# Fitting a nanobody to a Trm112 family protein

A surface that mixes oily side chains with charges and exposed backbone sets a binder two tasks: cover the nonpolar parts, and avoid stranding polar groups without a partner. The site here, on a Trm112 family protein from a Dadabacteria bacterium, is such a surface, with a helix bearing both aliphatic and charged residues, flanked by loops, short strands and the C-terminal tail. All structures and outcomes below are computed, and none has been checked by experiment.

Target sequence: MIDKELLEILVCPETGEPLEEAGREIIDRLNELVEIGTLVDRSGERVSEKIEGGLICRGGKYLYPVRENIPILLIENSIPAA

Starting nanobody: QVQLAETGGGLVQPGGARTLSCAASESIDSFLYMGWYRQAPGKPRELVAEINTYDISHYGDSLKGRFTISRDNAANTVNLQMNNLAPEDTALYYCNAFRIEGVELVNYWGQGTQVTVSS

Co-folded model of the target and the binder:
Amino acid sequence: MIDKELLEILVCPETGEPLEEAGREIIDRLNELVEIGTLVDRSGERVSEKIEGGLICRGGKYLYPVRENIPILLIENSIPAA
Amino acid sequence: QVQLAETGGGLVQPGGARTLSCAASESIDSFLYMGWYRQAPGKPRELVAEINTYDISHYGDSLKGRFTISRDNAANTVNLQMNNLAPEDTALYYCNAFRIEGVELVNYWGQGTQVTVSS
């Protein structure tokens, strides 16, 4: 779980908009896709390790993975959320 | 709002082939995944195939090799080619699409199209 104070200062690296924590259902579904090998990030690379959470841009277009309480705020590693 | 419309169902002879199409009311690239599920009478709904915007696909355990999923961006459809059909393939076939809206996961479903392999 990301510290709320940290979340307040984090912004989407692409748009500068605030980030929100993804709901558990999203994370569980994405991890199912990781297990079966069909989840890919924006660079086209397969996501081979489960994620512990995600941060979504306001507007919901991309999810940034969180692993070991560290947000991975790299555009190429974001997961399209449409 | 989002609408998925399946076509291509019907009666088919054993060993025959059939292509199902799912037309979407929005660009098929707006969804994380699109796919096909089926439900035979008295059985739970099961995954047939799914495909993402990078053309990476996954098939249900018992269906690999006979079915092929593909995207047709020009027609804005996701298609399921079914070959060597058998009576056990008889089911209602549903198109599914999902994406994240805000911080929630949203699934969309079509009404289904019946495929009946004659007996």

Numbering runs sequentially along each chain and follows no antibody scheme. Mutations are always in the binder, and each round is compared with the reference, the best design so far.

## Round 1: I56F + I100N

Binder I56, in CDR2, rests against target T38 and V40. I100, in CDR3, contacts target I26 and A81 and makes a backbone hydrogen bond with A81. Predicted affinity decreases, and the start remains the reference. The variant cannot be placed reliably. An amide probably suits the nonpolar surroundings of position 100 poorly, though the phenylalanine could also be responsible.

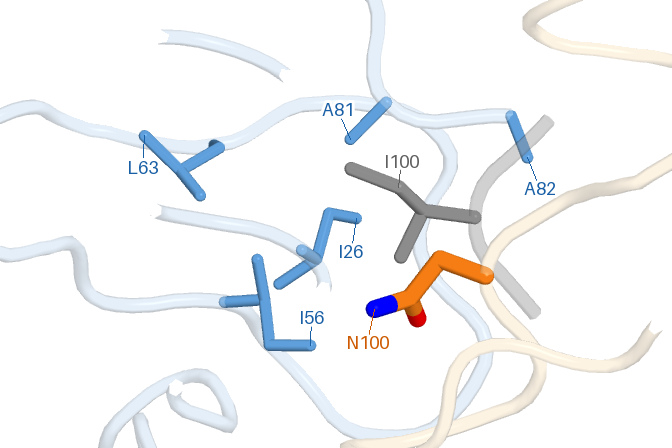
I100N near target I26, A81 and A82, with the old side chain gray, the new one orange and target residues blue. The close-ups each come from a single predicted structure, whose polar contacts are dashed; the description keeps to bonds found in a majority of the models.

## Round 2: Y54K + S57T

In CDR2, Y54 leans on target V40, while S57 only grazes target T38. Predicted affinity is essentially unchanged, so neither mutation is kept. K54 finds no lasting partner, T57 stays peripheral, and binder N52 loses its hydrogen bond to the target T38 backbone. The tyrosine's contact seems to be worth little in this pose.

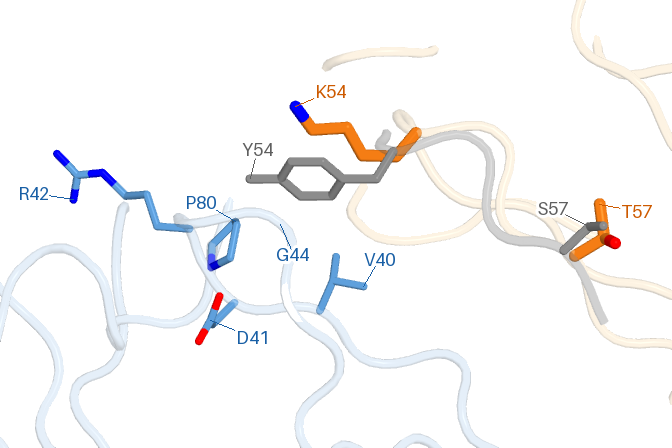
Y54K + S57T, with target V40, D41, R42 and P80.

## Round 3: S30M + Y33W

In CDR1, S30 just brushes target A82. Y33 lies against target L33, T38 and L39 and hydrogen-bonds to the backbone of the latter two. The pair is expected to leave affinity about where it was, and is not adopted. M30 makes no stable contact, W33 retains only target L33, and binder N52 loses its backbone bond. New contacts from binder V103 to target E21 and A22 may compensate.

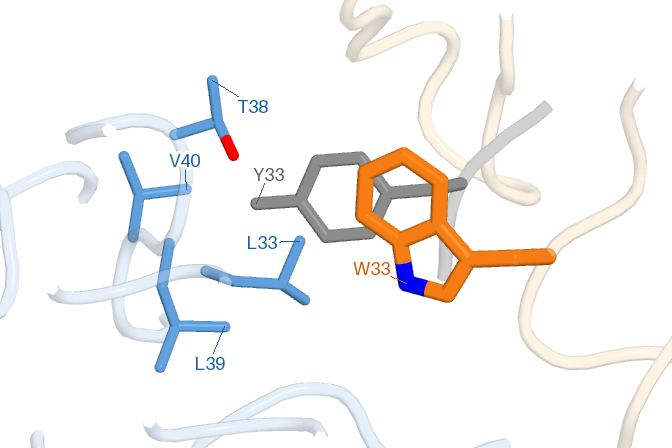
Y33W beside target L33, T38, L39 and V40.

## Round 4: R99V + V103M

Within CDR3, R99 touches target A82, and V103 meets target E20 while pairing backbones with G23. These mutations are expected to reduce affinity, and the reference stands. No dependable pose emerges. Valine favors an extended backbone, so methionine may loosen that pairing, but the loss of arginine cannot be assessed separately.

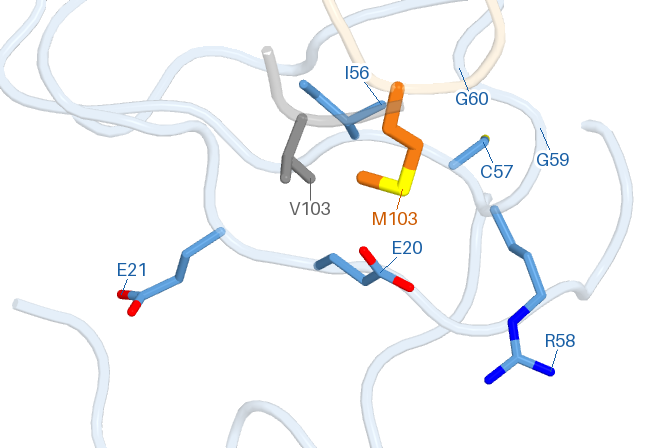
V103M superimposed on the earlier pose, near target E20, E21 and I56.

## Round 5: L32F + L105G

Binder L32 sits against target P80 and A81, and L105 covers target I26 and R29. Predicted affinity falls and both mutations are dropped. The binder's position becomes uncertain. Glycine presumably uncovers the helix and makes CDR3 floppier, while phenylalanine may crowd the target's tail.

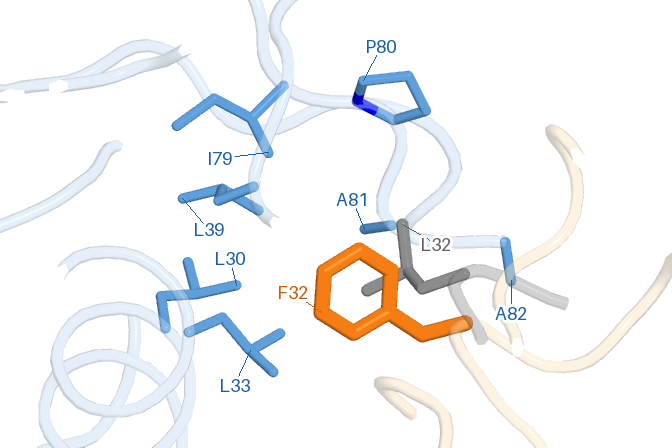
L32F among target L30, L33, P80 and A81.

## Round 6: Y33F + S57T

Binder Y33 uses its ring against target L33, T38 and L39 and hydrogen-bonds to the backbone there; S57 is at the fringe of target T38. Predicted affinity increases, making this the new reference. F33 keeps target L33 and T38 without the hydrogen bonds, and T57 remains marginal. Binder L32 lets go of target P80, and binder I56 of V40. A buried hydroxyl must repay the cost of leaving water, and this one perhaps does not.

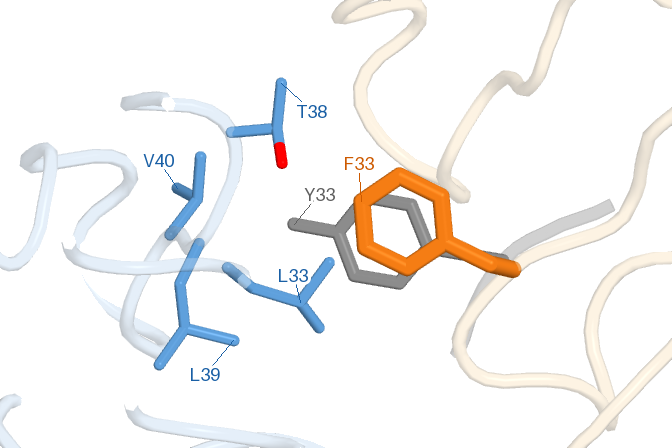
Y33F with target L33, T38, L39 and V40.

## Round 7: Y54S + R99K

Binder Y54 now contacts target V40 and P80, and R99 still touches A82. The change is expected to reduce affinity, so it is discarded. With no trustworthy pose, the cause stays open: serine removes a broad ring, and lysine keeps the charge but lacks arginine's flat guanidinium group.

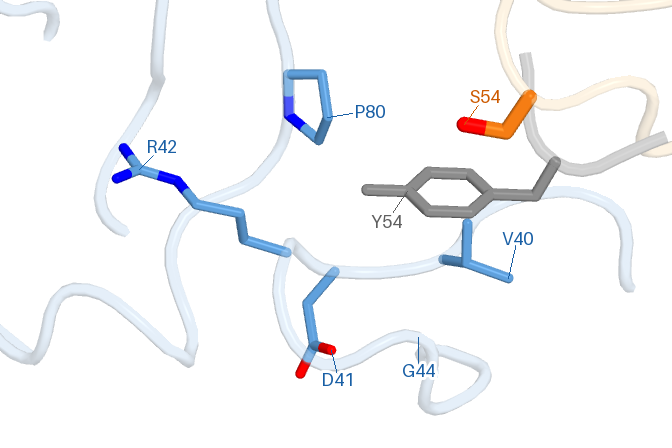
Y54S near target V40, R42 and P80.

## Round 8: F33Y

This restores the hydroxyl to binder F33, which lies against target L33 and T38, while leaving T57 in place. Predicted affinity decreases, and phenylalanine stays. Y33 hydrogen-bonds to target T38, including its backbone, and binder L32 regains P80, yet these additions bring no net benefit. The comparison points to Y33F as the source of the round 6 gain.

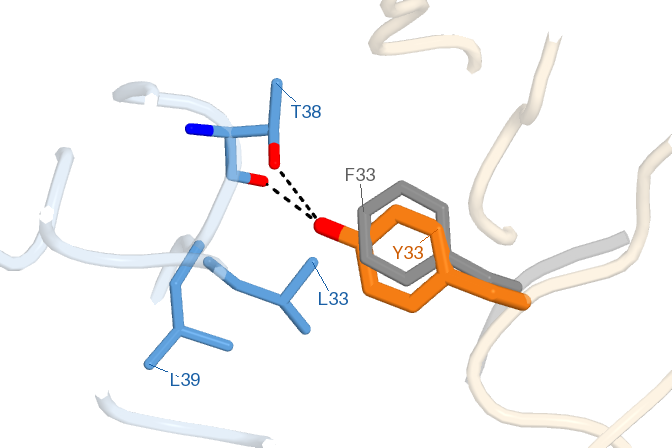
F33Y beside target L33, T38 and L39.

## Round 9: Y54N + F98L

Binder Y54 spans target V40 and P80, and F98, in CDR3, lies against target R29. Together the mutations lower predicted affinity and are set aside. N54 holds V40 but loses P80, while L98 still meets R29. Leucine cannot offer arginine the cation–π interaction that a ring can, which may matter, although either mutation could explain the result.

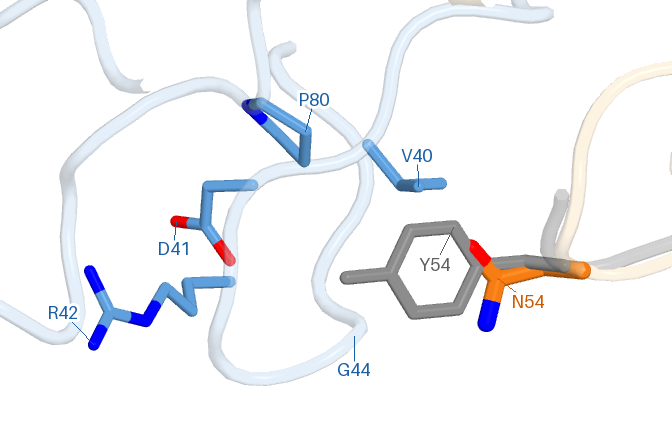
Y54N with target V40, D41 and P80.

## Round 10: I100W + V103Q

Binder I100 fits against target I26 and A81, bonding to the A81 backbone, and V103 touches target E20. Predicted affinity drops sharply, leaving the reference unchanged. No reliable complex is modelled. Both mutations remove compact, β-branched side chains, and the bulk of tryptophan or the polarity of glutamine plausibly disrupts the seating of CDR3.

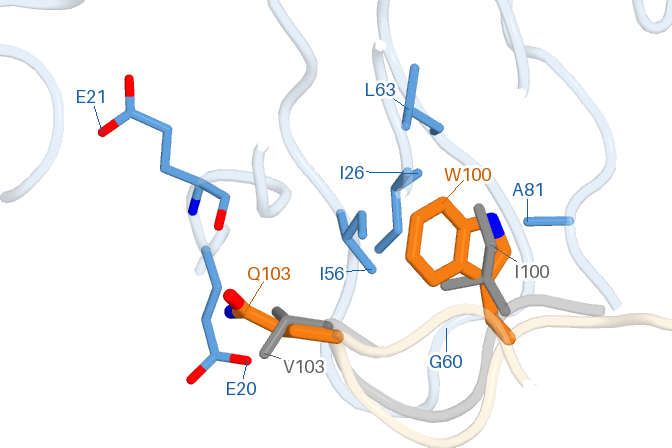
I100W + V103Q superimposed on the earlier pose, with target E20, E21, I26 and A81.

## Round 11: L105R

Binder L105 lies across target E25 and R29. Arginine is expected to reduce affinity greatly, and leucine is retained. The pose becomes unreliable. Although E25 offers an opposite charge, the new side chain would also approach R29. Taken with the glycine variant, this suggests a need for nonpolar cover here.

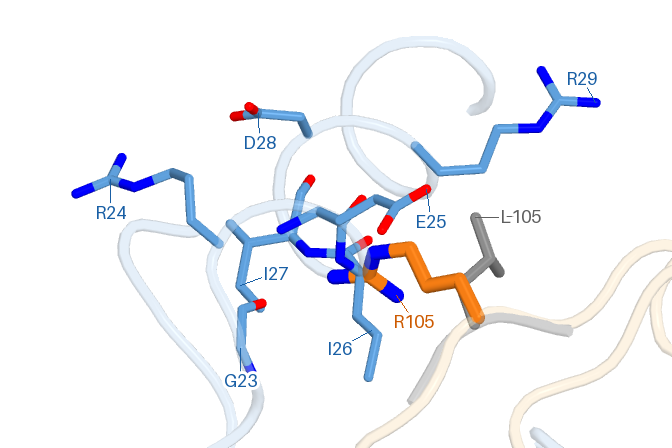
L105R superimposed on the earlier pose, along target E25, I26 and R29.

## Round 12: Y54F + G102D

Binder Y54 contacts target V40 and P80, while G102 skims target I56, G59 and G60. Predicted affinity declines, so the pair is not kept. F54 preserves the ring's contacts, D102 remains peripheral, and binder H58 gains target T38. The contacts do not explain the loss; replacing glycine might strain the CDR3 turn.

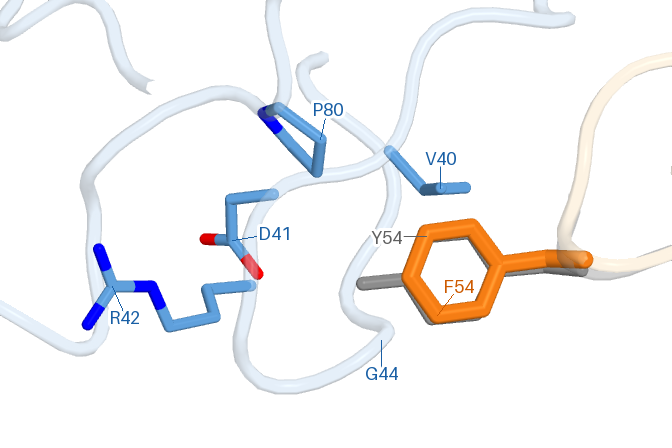
Y54F near target V40, R42 and P80.

## Round 13: F98D

Binder F98 presents its ring to target R29. Aspartate is expected to enhance affinity, and the variant becomes the reference. D98 forms a salt bridge with R29, which binder E50 also engages, so charge pairing probably serves this arginine better than packing does. Binder V103 gains target E21 and A22. Meanwhile, binder F33 and N52 lose their hold on target T38, and Y54 leaves V40.

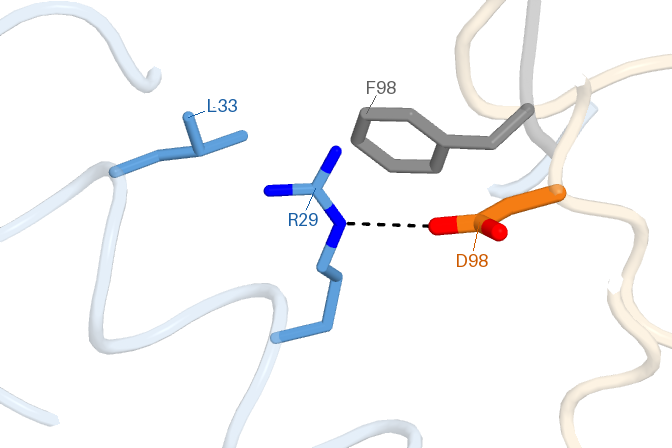
F98D with target R29 and L33.

## Round 14: I56P

Binder I56 rests on target T38. With proline, predicted affinity increases, and the mutation is carried forward. P56 itself has no persistent contact, but binder Y54 now reaches target L30, L33 and I79, while H58 loses I36. The benefit looks indirect: proline restricts the backbone and may reshape CDR2.

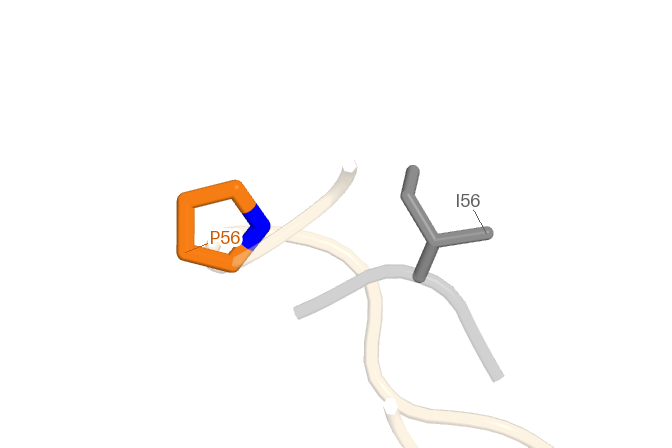
I56P with the two binders superimposed and no target residue close enough to draw.

## Round 15: L32M

Binder L32 touches target A81. Methionine makes no appreciable difference to predicted affinity, so leucine stays. M32 reaches A82 as well, suggesting that this position accepts either aliphatic side chain and gains little from extra length.

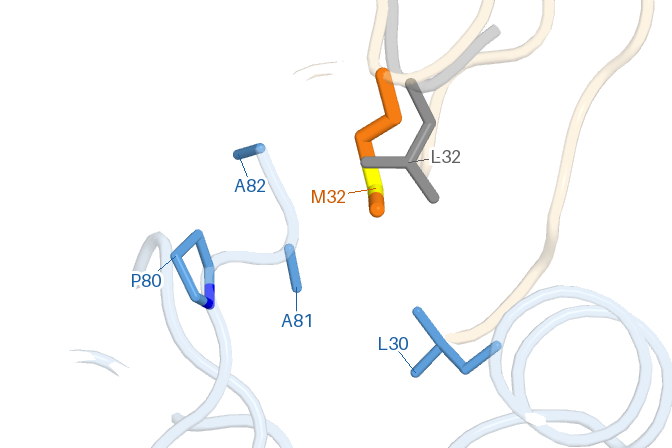
L32M near target L30, P80, A81 and A82.

## Round 16: Y54K

Binder Y54 is now nestled among target L30, L33, L39, I79 and P80, and hydrogen-bonds to the P80 backbone. Lysine is expected to reduce affinity, and the reference holds. K54 retains only P80, though binder H58 recovers target I36. Unlike in round 2, the tyrosine fills a hydrophobic patch, which lysine apparently vacates without compensation.

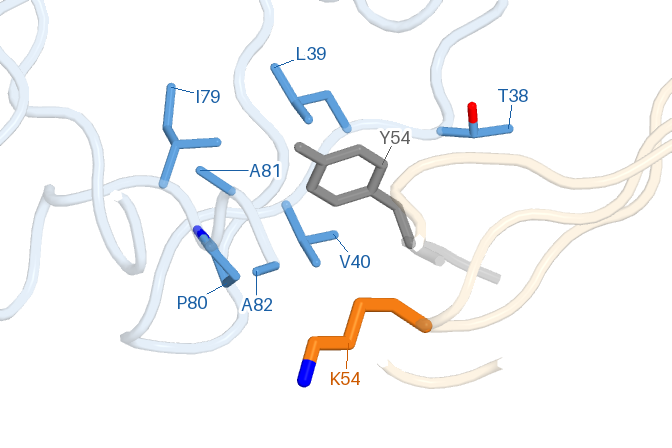
Y54K with target L39, V40, I79 and P80.

## Round 17: F33L + Y54D

Binder F33 contacts target R29 and L33, and Y54 occupies the patch around target L30 and I79. Predicted affinity increases, and both mutations enter the reference. The pose shifts, leaving binder L33 only lightly against target R29 and L33, and D54 at the edge of P80. Binder L32 now reaches target L30, and N52 hydrogen-bonds to target T38, including its backbone. Smaller side chains may let the binder settle differently, but neither mutation can be credited alone.

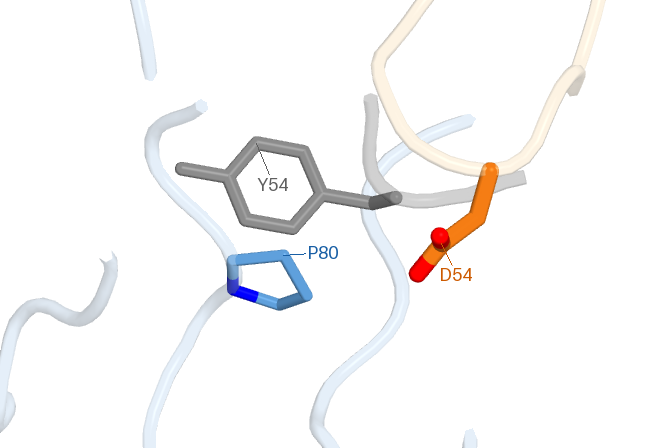
Y54D beside target P80, with the two binders superimposed.

## Round 18: L33Y + D54Y

Binder L33 is in slight contact with target R29 and L33, and D54 with P80. The tyrosines lower predicted affinity and are not adopted. Y33 meets R29, Y54 refills the hydrophobic patch and bonds to the P80 backbone, and H58 gains target T38. However, the binder loses the E50 salt bridge to R29, the N52 bond to the T38 backbone, and the L32 contact with A81. The rings seem to displace more useful interactions.

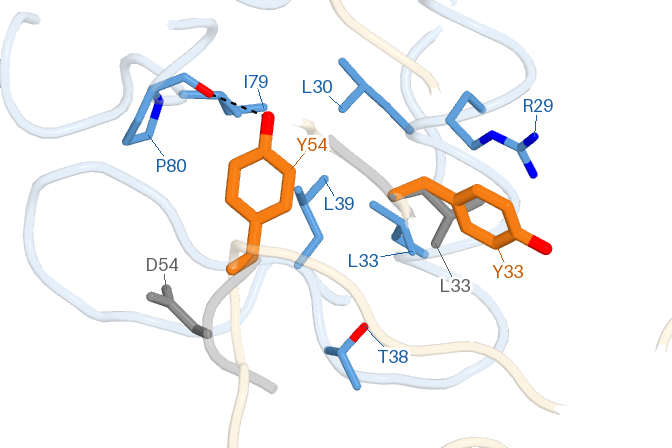
L33Y + D54Y near target R29, L30, L33, I79 and P80, with the two binders superimposed.

## The resulting design

The best design is that of round 17, carrying Y33L + Y54D + I56P + S57T + F98D. Its predicted affinity is far above that of the start, and its interface is modelled with confidence.

Final nanobody: QVQLAETGGGLVQPGGARTLSCAASESIDSFLLMGWYRQAPGKPRELVAEINTDDPTHYGDSLKGRFTISRDNAANTVNLQMNNLAPEDTALYYCNADRIEGVELVNYWGQGTQVTVSS

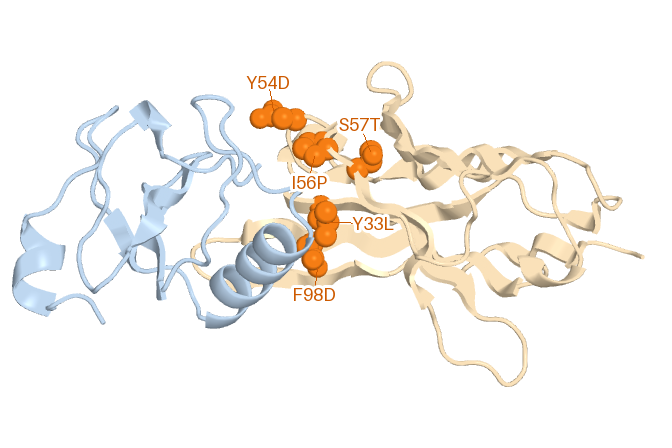
The whole final complex, with the target pale blue, the binder pale orange and side chains differing from the start as orange spheres.

## What this target wants

The predictions favor acidic partners for target R29, supplied by binder E50 and D98. Around it they favor aliphatic CDR3 side chains: I100 against target I26 and A81, V103 along E20 to A22 with a backbone bond to G23, and L105 over E25, I26 and R29. Every variant altering these three positions loses predicted affinity, although only position 105 is tested alone.

In the final model, binder N52 supplies hydrogen bonds to target T38, P56 rests against the same threonine, and H58 covers I36. Binder L32 meets target L30 and A81, and T53 meets P80 and A82. The roles of E50, N52, T53 and H58 rest on contacts only, since they are never mutated. Proline is favored at binder position 56, probably for its effect on the loop, and leucine at 33 together with aspartate at 54.

The predictions argue against arginine at binder position 105, bulky or polar replacements at 100 and 103, and tyrosine at 33. They also caution against adding contacts for their own sake, since a well-packed ring can come at the expense of the salt bridges and hydrogen bonds around it.